User: The target is a NUDIX hydrolase from Bacillales.

Target sequence: MNLKTVQDKLEQHTPTIIGEESMKKYSLFLPIIEKENELHLMFEVRSHTMRRQPGEVCFPGGKMDRDDQGPLHTAVREASEELGVRPGAMTDVYSFGQMISPFGMKIEAYVGLLNCEEKELEPNPDEVAEVFTVPLQYFLEHDPTVHYVQMEIKPDPDFPYHLISNGEDYEWQARKYEEYFYQYNGRVIWGLTARVLRSFIHMIR

Starting minibinder: NKYRKSFDMIVSYYGFELAEVTGNLNVILRFKDPDGDNLVIIAAVRTDEDGDKVITWDLYVERDGVLTYVEKRIQIFPN

Folding the sequences together gives this model.
């Protein structure tokens, strides 16, 4: 390996998020729906029979499929399947942002207009127990409560302490995570959903 | 127990993320419940002989540096 070869490879390289290729890819769709000249955000309550997060409040979305042509396609496909609407009902779709979870998930968030009435939805009961909406103005007027979860890694007993500076005295960093809680009409929105929601609300203020 | 709702929420939310971890992981989660009690949850992520992801959750209450055991849960995510 010589310097020219290294430099030629760097010139062809496009910078990436290191480790991105091993991340599990997810997309979310934040549906804006107009009701009586007022904007609402639509949420799902996950089916109680789901393996993951049963009965929790979330936005439409899911894991990227092998046949998806990109994260936008994933967002639209999952929302269409879960809400029982045609893809064309979702218009004016914007890429809002990307969130990287501490456990190796990359989540692409999209915001768009849902062009149908709530009663026209045909939620898939295998995935969605119910849907509901919250006026966008409610979120603009009410901040979430904030709670903290401290998280730390505990190495396995065979961790090679003899290979690192300080050995067994190495101080593992704990991570402190803010968890946001929104409450509306007896429903609680928190976790990943609240984090994306809060970021969106802050952007539009 | 009075911590059941808090434990349910943590297991549901973090179980989703931990099920995607490759390999083994041990995590300690510390937080306060709504009444201000200090809760400690130890999560151990493993893959069993059938290839299923198994998360073992142990809930404790911490007072004056002392952990009091409350409840254990086991989540299994079939391969």
């Amino acid at each position: 390996m010589n310097l020219k070869t290294v430099q030629d490879k760097l010139e062809q390289h496009t910078p990436t998020i290191i480790g991105e290729e091993s991340m599990k890819k997810y997309s979310l769709f934040l549906p804006i729906i107009e009701k009586e000249n007022e904007l609402h955000l639509m949420f799902e309550v996950r089916s109680h029979t789901m393996r993951r997060q049963p009965g929790e409040v979330c936005f439409p979305g899911g894991k990227m499929d092998r046949d998806d042509q990109g994260p936008l396609h994933t967002a639209v496909r999952e929302a269409s399947e879960e809400l029982g609407v045609r893809p064309g009902a979702m218009t004016d779709v914007y890429s809002f942002g990307q969130m990287i979870s501490p456990f190796g998930m990359k989540i692409e968030a999209y915001v768009g207009l849902l062009n149908c009435e709530e009663k026209e939805l045909e939620p898939n009961p295998d995935e969605v127990a119910e849907v509901f909406t919250v006026p966008l103005q409610y979120f603009l007027e009410h901040d979430p409560t904030v709670h903290y979860v401290q998280m730390e890694i505990k190495p396995d007993p065979d961790f090679p302490y003899h290979l690192i500076s300080n050995g067994e005295d190495y101080e593992w960093q704990a991570r402190k995570y803010e968890e946001y809680f929104y409450q509306y009409n007896g429903r609680v929105i928190w976790g990943l959903t609240a984090r994306v929601l809060r970021s969106f609300i802050h952007m539009i203020r | 127990n009075k911590y059941r709702k808090s434990f349910d929420m943590i297991v549901s939310y973090y179980g989703f993320e931990l099920a995607e971890v490759t390999g083994n992981l041990n995590v300690i989660l510390r937080f306060k419940d709504p009444d201000g009690d200090n809760l400690v949850i130890i999560a151990a992520v493993r893959t069993d002989e059938d290839g299923d992801k198994v998360i073992t959750w142990d809930l404790y209450v911490e007072r004056d540096g002392v952990l009091t055991y409350v409840e254990k849960r086991i989540q299994i995510f079939p391969n």

Advisor: All structures and binding outcomes here are computed rather than measured, reflecting how a model rates each variant's interface.

User: What does V21I do to the binder?

Advisor: The binder's loop residue V21 rests against target F103. Predicted binding stays about level, so the starting design remains the current lead. Isoleucine only grazes F103, and its extra carbon seems to add no useful packing.

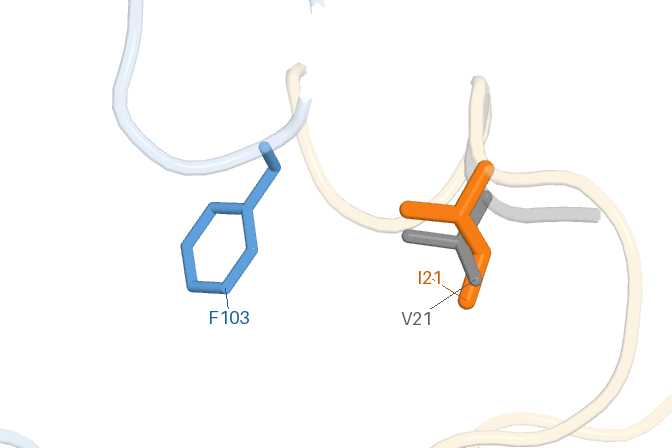
V21I beside target F103, with the old side chain in gray, the new one in orange and target residues in blue. Each close-up shows one of several predicted models, with close polar atoms joined by dashes; some don't hold up in repeat predictions, and the text doesn't count them.

User: What about I10V/Y14K?

Advisor: Both sit in the binder's helix. I10 has no consistent target contact, while Y14 lies against target M151 and hydrogen-bonds to target E179. The pair is predicted to impair binding and is dropped. The model cannot place this variant confidently, so its contacts are unknown. Losing the tyrosine's ring and hydroxyl is a plausible cause, though I10V may contribute.

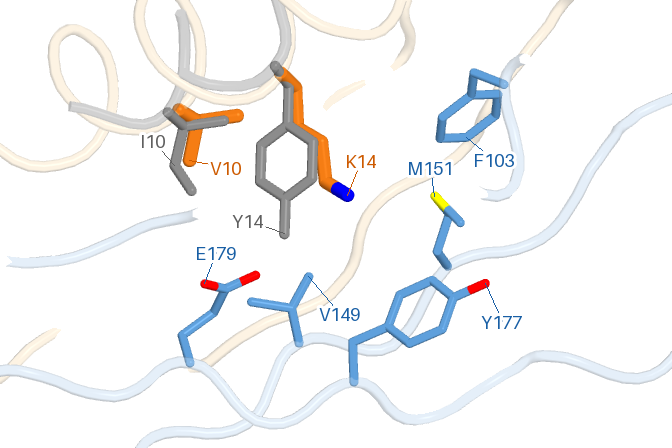
I10V/Y14K with target F103, V149, M151, Y177 and E179.

User: And Y13S/R30W?

Advisor: Helix residue Y13 covers target W190, G191 and L192. R30, in the binder's first strand, pairs its backbone with target Q150 and forms a salt bridge with target E152. The prediction hardly moves, and neither change is kept. Serine retains only W190, while tryptophan keeps the backbone bond and trades the salt bridge for packing against Q150. Binder E17 and P78 also pick up target L192 and R51, respectively, so gains may offset losses.

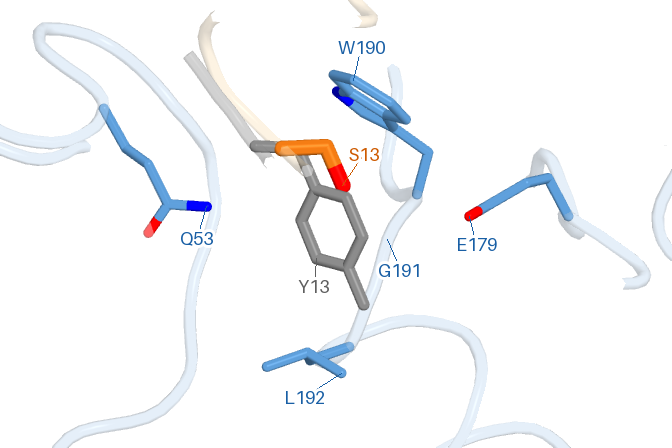
Y13S with target W190, G191 and L192.

User: How does E20D fare?

Advisor: E20, at the end of the binder's helix, touches target K24, hydrogen-bonds to target Y26 and forms salt bridges with target R52 and K63. Predicted binding is similar, so glutamate stays. The shorter aspartate keeps all but the K63 bridge, suggesting that this one is dispensable, and binder P78 gains packing against target R51.

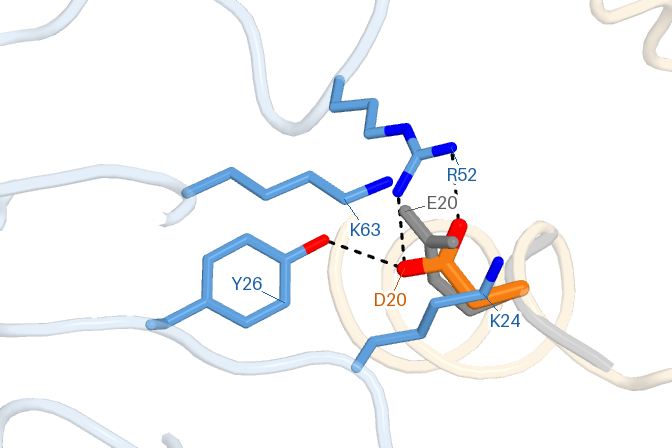
E20D among target K24, Y26, R52 and K63.

User: What happens with A19I?

Advisor: Helix residue A19 just brushes target R52. This variant ties with the current lead in the predictions and is set aside. Isoleucine packs against R52, but binder F77 stops doing so, so one contact apparently replaces another.

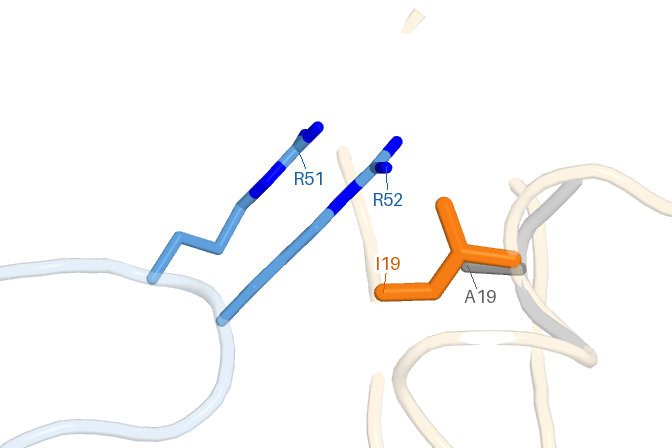
A19I near target R51 and R52.

User: And E17Y?

Advisor: E17 lies in the binder's helix against target F103 and M105. No real difference in binding is predicted, and the change is not kept. Tyrosine holds both contacts and adds target S101, but binder E20 loses its bridge to target K63, perhaps cancelling any benefit.

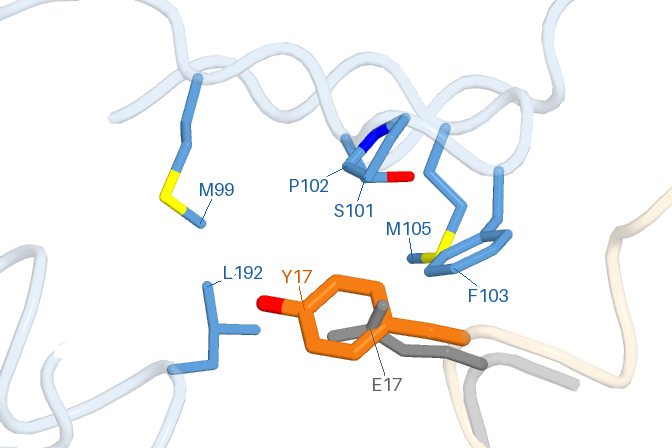
E17Y with target S101, F103 and M105.

User: What does T22P/T68E do?

Advisor: Binder T22, in a loop, skims target K24, and T68, in the fourth strand, has no stable target contact. The pair is neutral in the predictions, leaving the current lead in place. Neither new residue engages the target, which probably explains the indifference.

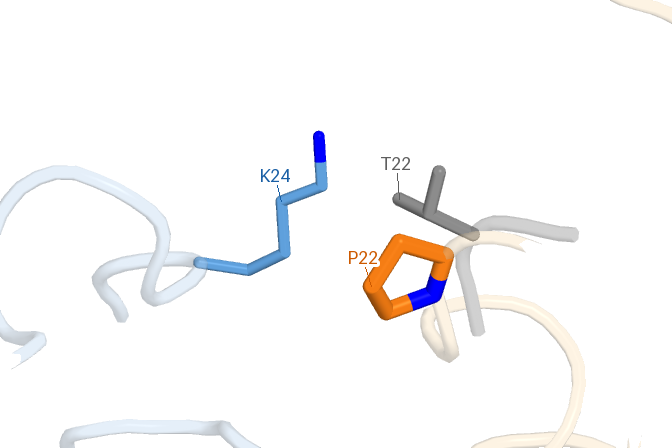
T22P near target K24.

User: How about L18M?

Advisor: Helix residue L18 leans on target F103. The change brings a predicted gain and becomes the current lead. Methionine still meets F103, binder V27 now joins it, and binder P78 packs against target R51. The flexible, unbranched side chain may let the binder settle better around the aromatic ring.

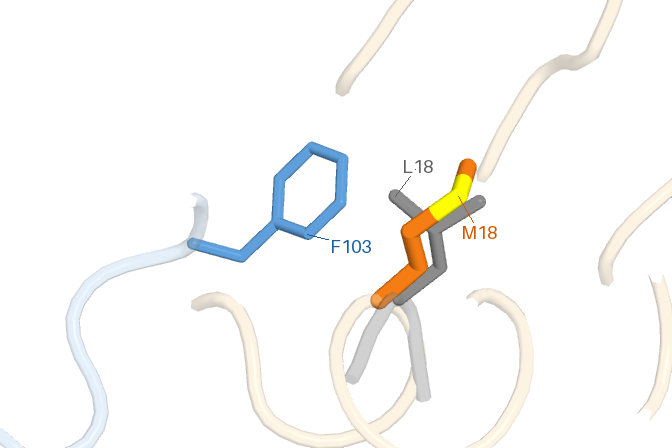
L18M beside target F103.

User: What about I10M/E17Q on that background?

Advisor: In the binder's helix, I10 scarcely reaches target V149, and E17 contacts target F103 and M105. Together the changes are predicted to improve binding, and both carry forward. Methionine packs against V149, and glutamine adds target L192 to the existing contacts, although binder V27 leaves F103. Longer reach and the removal of a charge beside nonpolar residues could each help, but this variant cannot separate them.

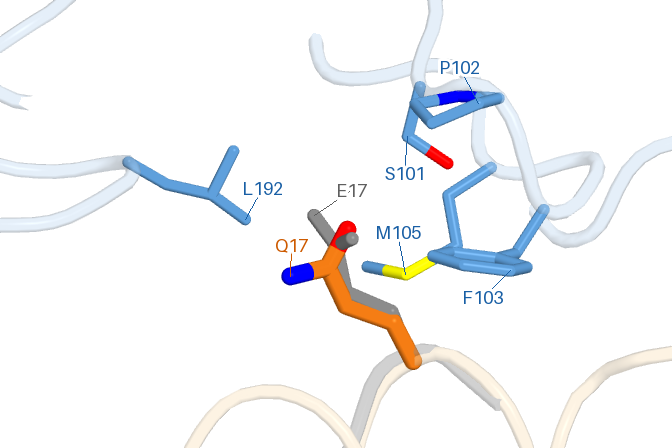
E17Q with target F103, M105 and L192.

User: And T22D?

Advisor: The binder's loop threonine makes only glancing contact with target K24. Predicted binding is essentially unchanged, so the current lead stands. Aspartate does form a salt bridge with K24, but such pairs often yield little when water competes for both charges.

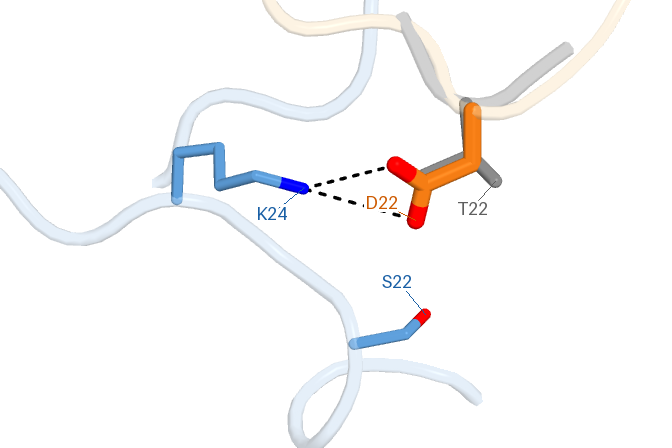
T22D near target S22 and K24.

User: What does M10I do?

Advisor: Binder M10 sits against target V149. Restoring isoleucine gives a predicted loss, so methionine stays. Isoleucine makes no lasting target contact, and binder R30 loses its packing against target Q150. Because binder Q17 is still present, this comparison shows that methionine itself contributes, probably by reaching farther.

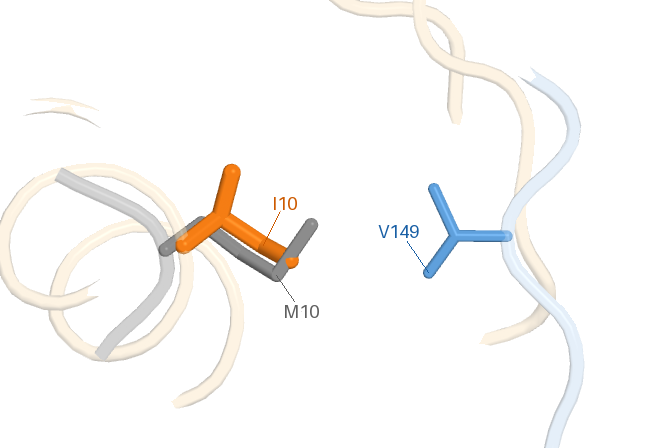
M10I beside target V149.

User: How does T22I compare?

Advisor: Binder T22 is again at the fringe of target K24. The predictions put this variant level with the current lead, and it is not adopted. Isoleucine merely brushes target S22, apparently finding little nonpolar surface to cover.

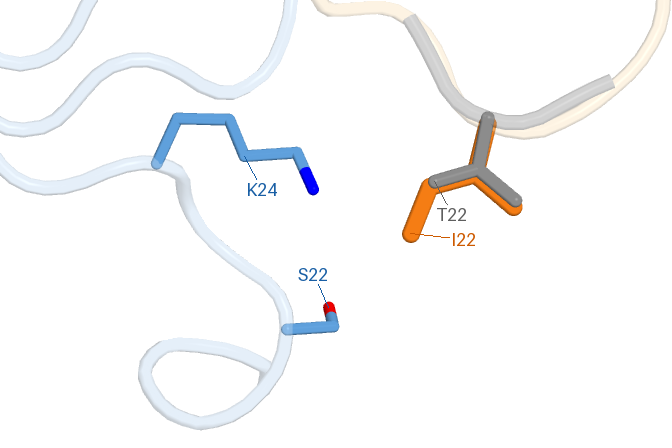
T22I near target S22 and K24.

User: What about F16A/T22D?

Advisor: Helix residue F16 contacts target Y26, R52, Q53 and M105, while binder T22 skims target K24. The result is a predicted gain, making this the current lead. Alanine still touches R52 and Q53, and its backbone hydrogen-bonds to R52. Aspartate bridges to K24. Binder E20 exchanges packing against K24 and M105 for a backbone hydrogen bond to K24, and binder F77 reaches target R51. Since T22D alone is neutral, F16A seems to matter, by itself or with aspartate, perhaps by relieving crowding.

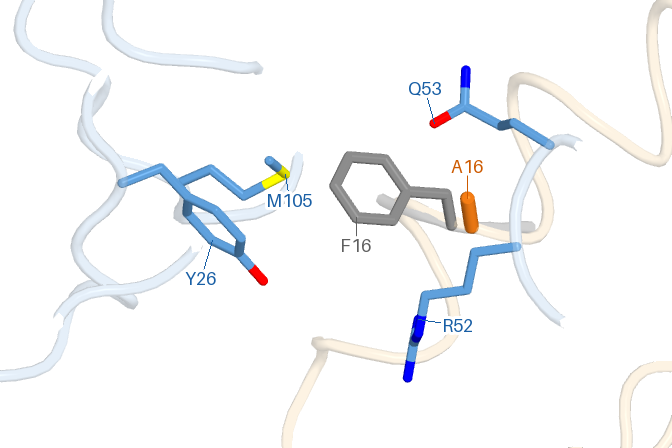
F16A with target Y26, R52, Q53 and M105.

User: And D22P/K53R?

Advisor: Binder D22 pairs with target K24, while K53, in the binder's third strand, has no regular partner on the target. Binding is predicted to hold steady, and neither change is retained. Neither new residue engages the target, and binder E20 loses its hydrogen bond to target Y26. This again suggests that the K24 salt bridge adds little.

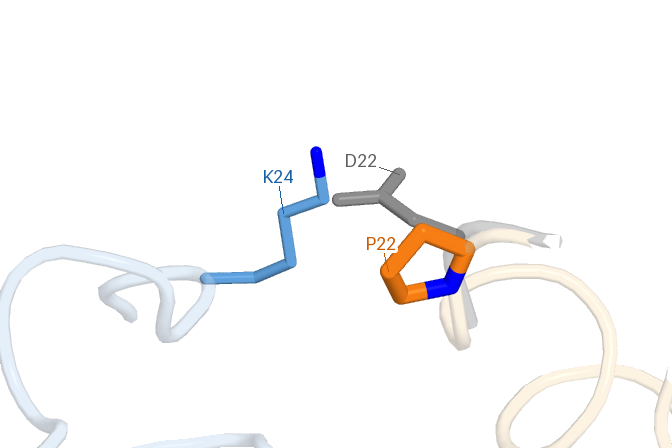
D22P near target K24.

User: What happens with I76T?

Advisor: I76, in the binder's fourth strand, makes no persistent target contact. The predicted effect is negligible, so isoleucine stays. Threonine makes none either, consistent with a position outside the interface.

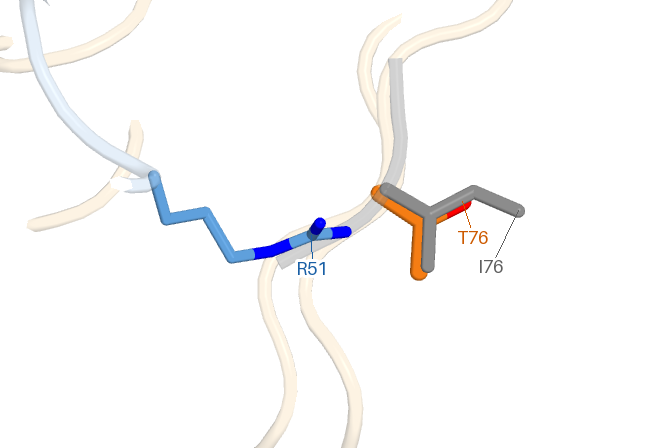
I76T with target R51.

User: How about M9W/L29Y?

Advisor: Helix residue M9 nestles against target F181 and W190, and L29, in the binder's first strand, against target V149 and M151. A predicted loss follows, and the pair is discarded. Both aromatics keep the same partners, while binder F77 loses target R51. The contacts do not clearly explain the result, though either ring may be too bulky.

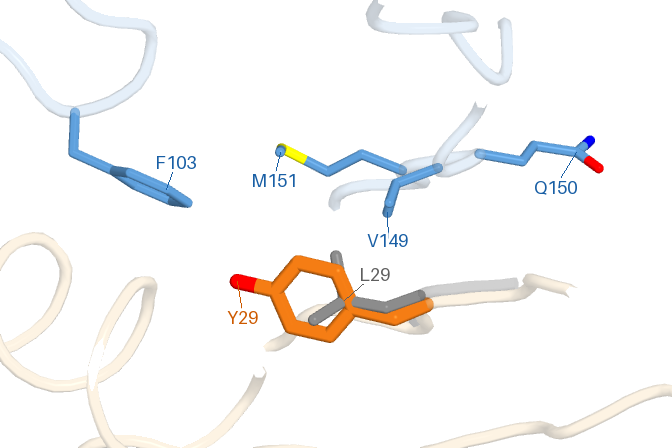
L29Y with target F103, V149, Q150 and M151.

User: What does A16Q/N24Y do?

Advisor: Binder A16 touches target R52 and Q53, with a backbone hydrogen bond to R52, and loop residue N24 grazes target D156. These changes are predicted to impair binding and are not kept. Glutamine retains only the packing against R52. Tyrosine lies against target D156 and P157, but binder N26 loses its side-chain hydrogen bonds to target K154 and D156, and binder E20 loses its backbone bond to target K24. Either larger residue could be disturbing these polar contacts.

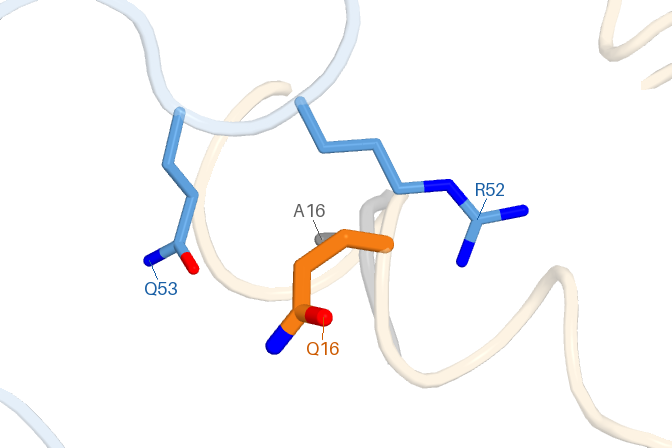
A16Q beside target R52 and Q53.

User: And Y14M/I28L?

Advisor: In the current lead, helix residue Y14 contacts target F103, V149 and M151 and hydrogen-bonds to target E179. I28, in the binder's first strand, pairs its backbone with target E152 and touches target K154. This variant shows a predicted loss, so the current lead stands. Methionine keeps only F103, and leucine only the backbone bond. Elsewhere, binder Q17 and E20 gain target L192 and M105, respectively, while binder F77 loses target R51. The contacts lost at either changed position could be responsible.

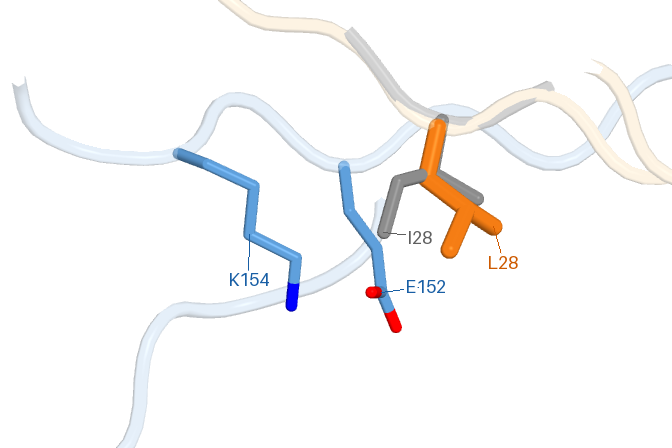
I28L with target E152 and K154.

User: Which design ranks best overall, and what does this target want from a binder?

Advisor: The best carries I10M/F16A/E17Q/L18M/T22D, a large predicted gain over the start, with a confidently modelled interface.

Its sequence: NKYRKSFDMMVSYYGAQMAEVDGNLNVILRFKDPDGDNLVIIAAVRTDEDGDKVITWDLYVERDGVLTYVEKRIQIFPN

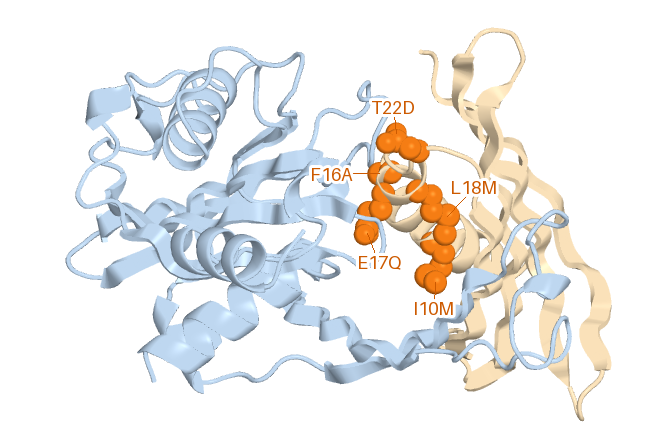
The whole complex, with the target in pale blue, the binder in pale orange and side chains that differ from the start as orange spheres.

The predictions favor a helix that covers the target's nonpolar surface, alongside a strand whose N26, I28 and R30 pair backbones with target K154, E152 and Q150. Flexible methionines suit binder positions 10 and 18, facing target V149 and F103. Binder M9 and Y13 cover the region around target W190, while Y14 and L29 meet target V149 and M151. Tyrosine looks worth keeping at 14, where it also bonds to target E179: both variants replacing it rank lower, although each carries a second change.

On the polar side, the predictions favor a small residue at binder position 16, beside target R52 and Q53, and accept either acidic residue at 20. Glutamine fits at 17, though its own benefit is unresolved, and position 22 tolerates varied chemistry.

They argue against isoleucine at binder position 10, and against adding bulk at 9 and 29 together or at 16 and 24 together. An extra contact alone is no assurance of a predicted gain, especially when it lies at the rim or displaces another.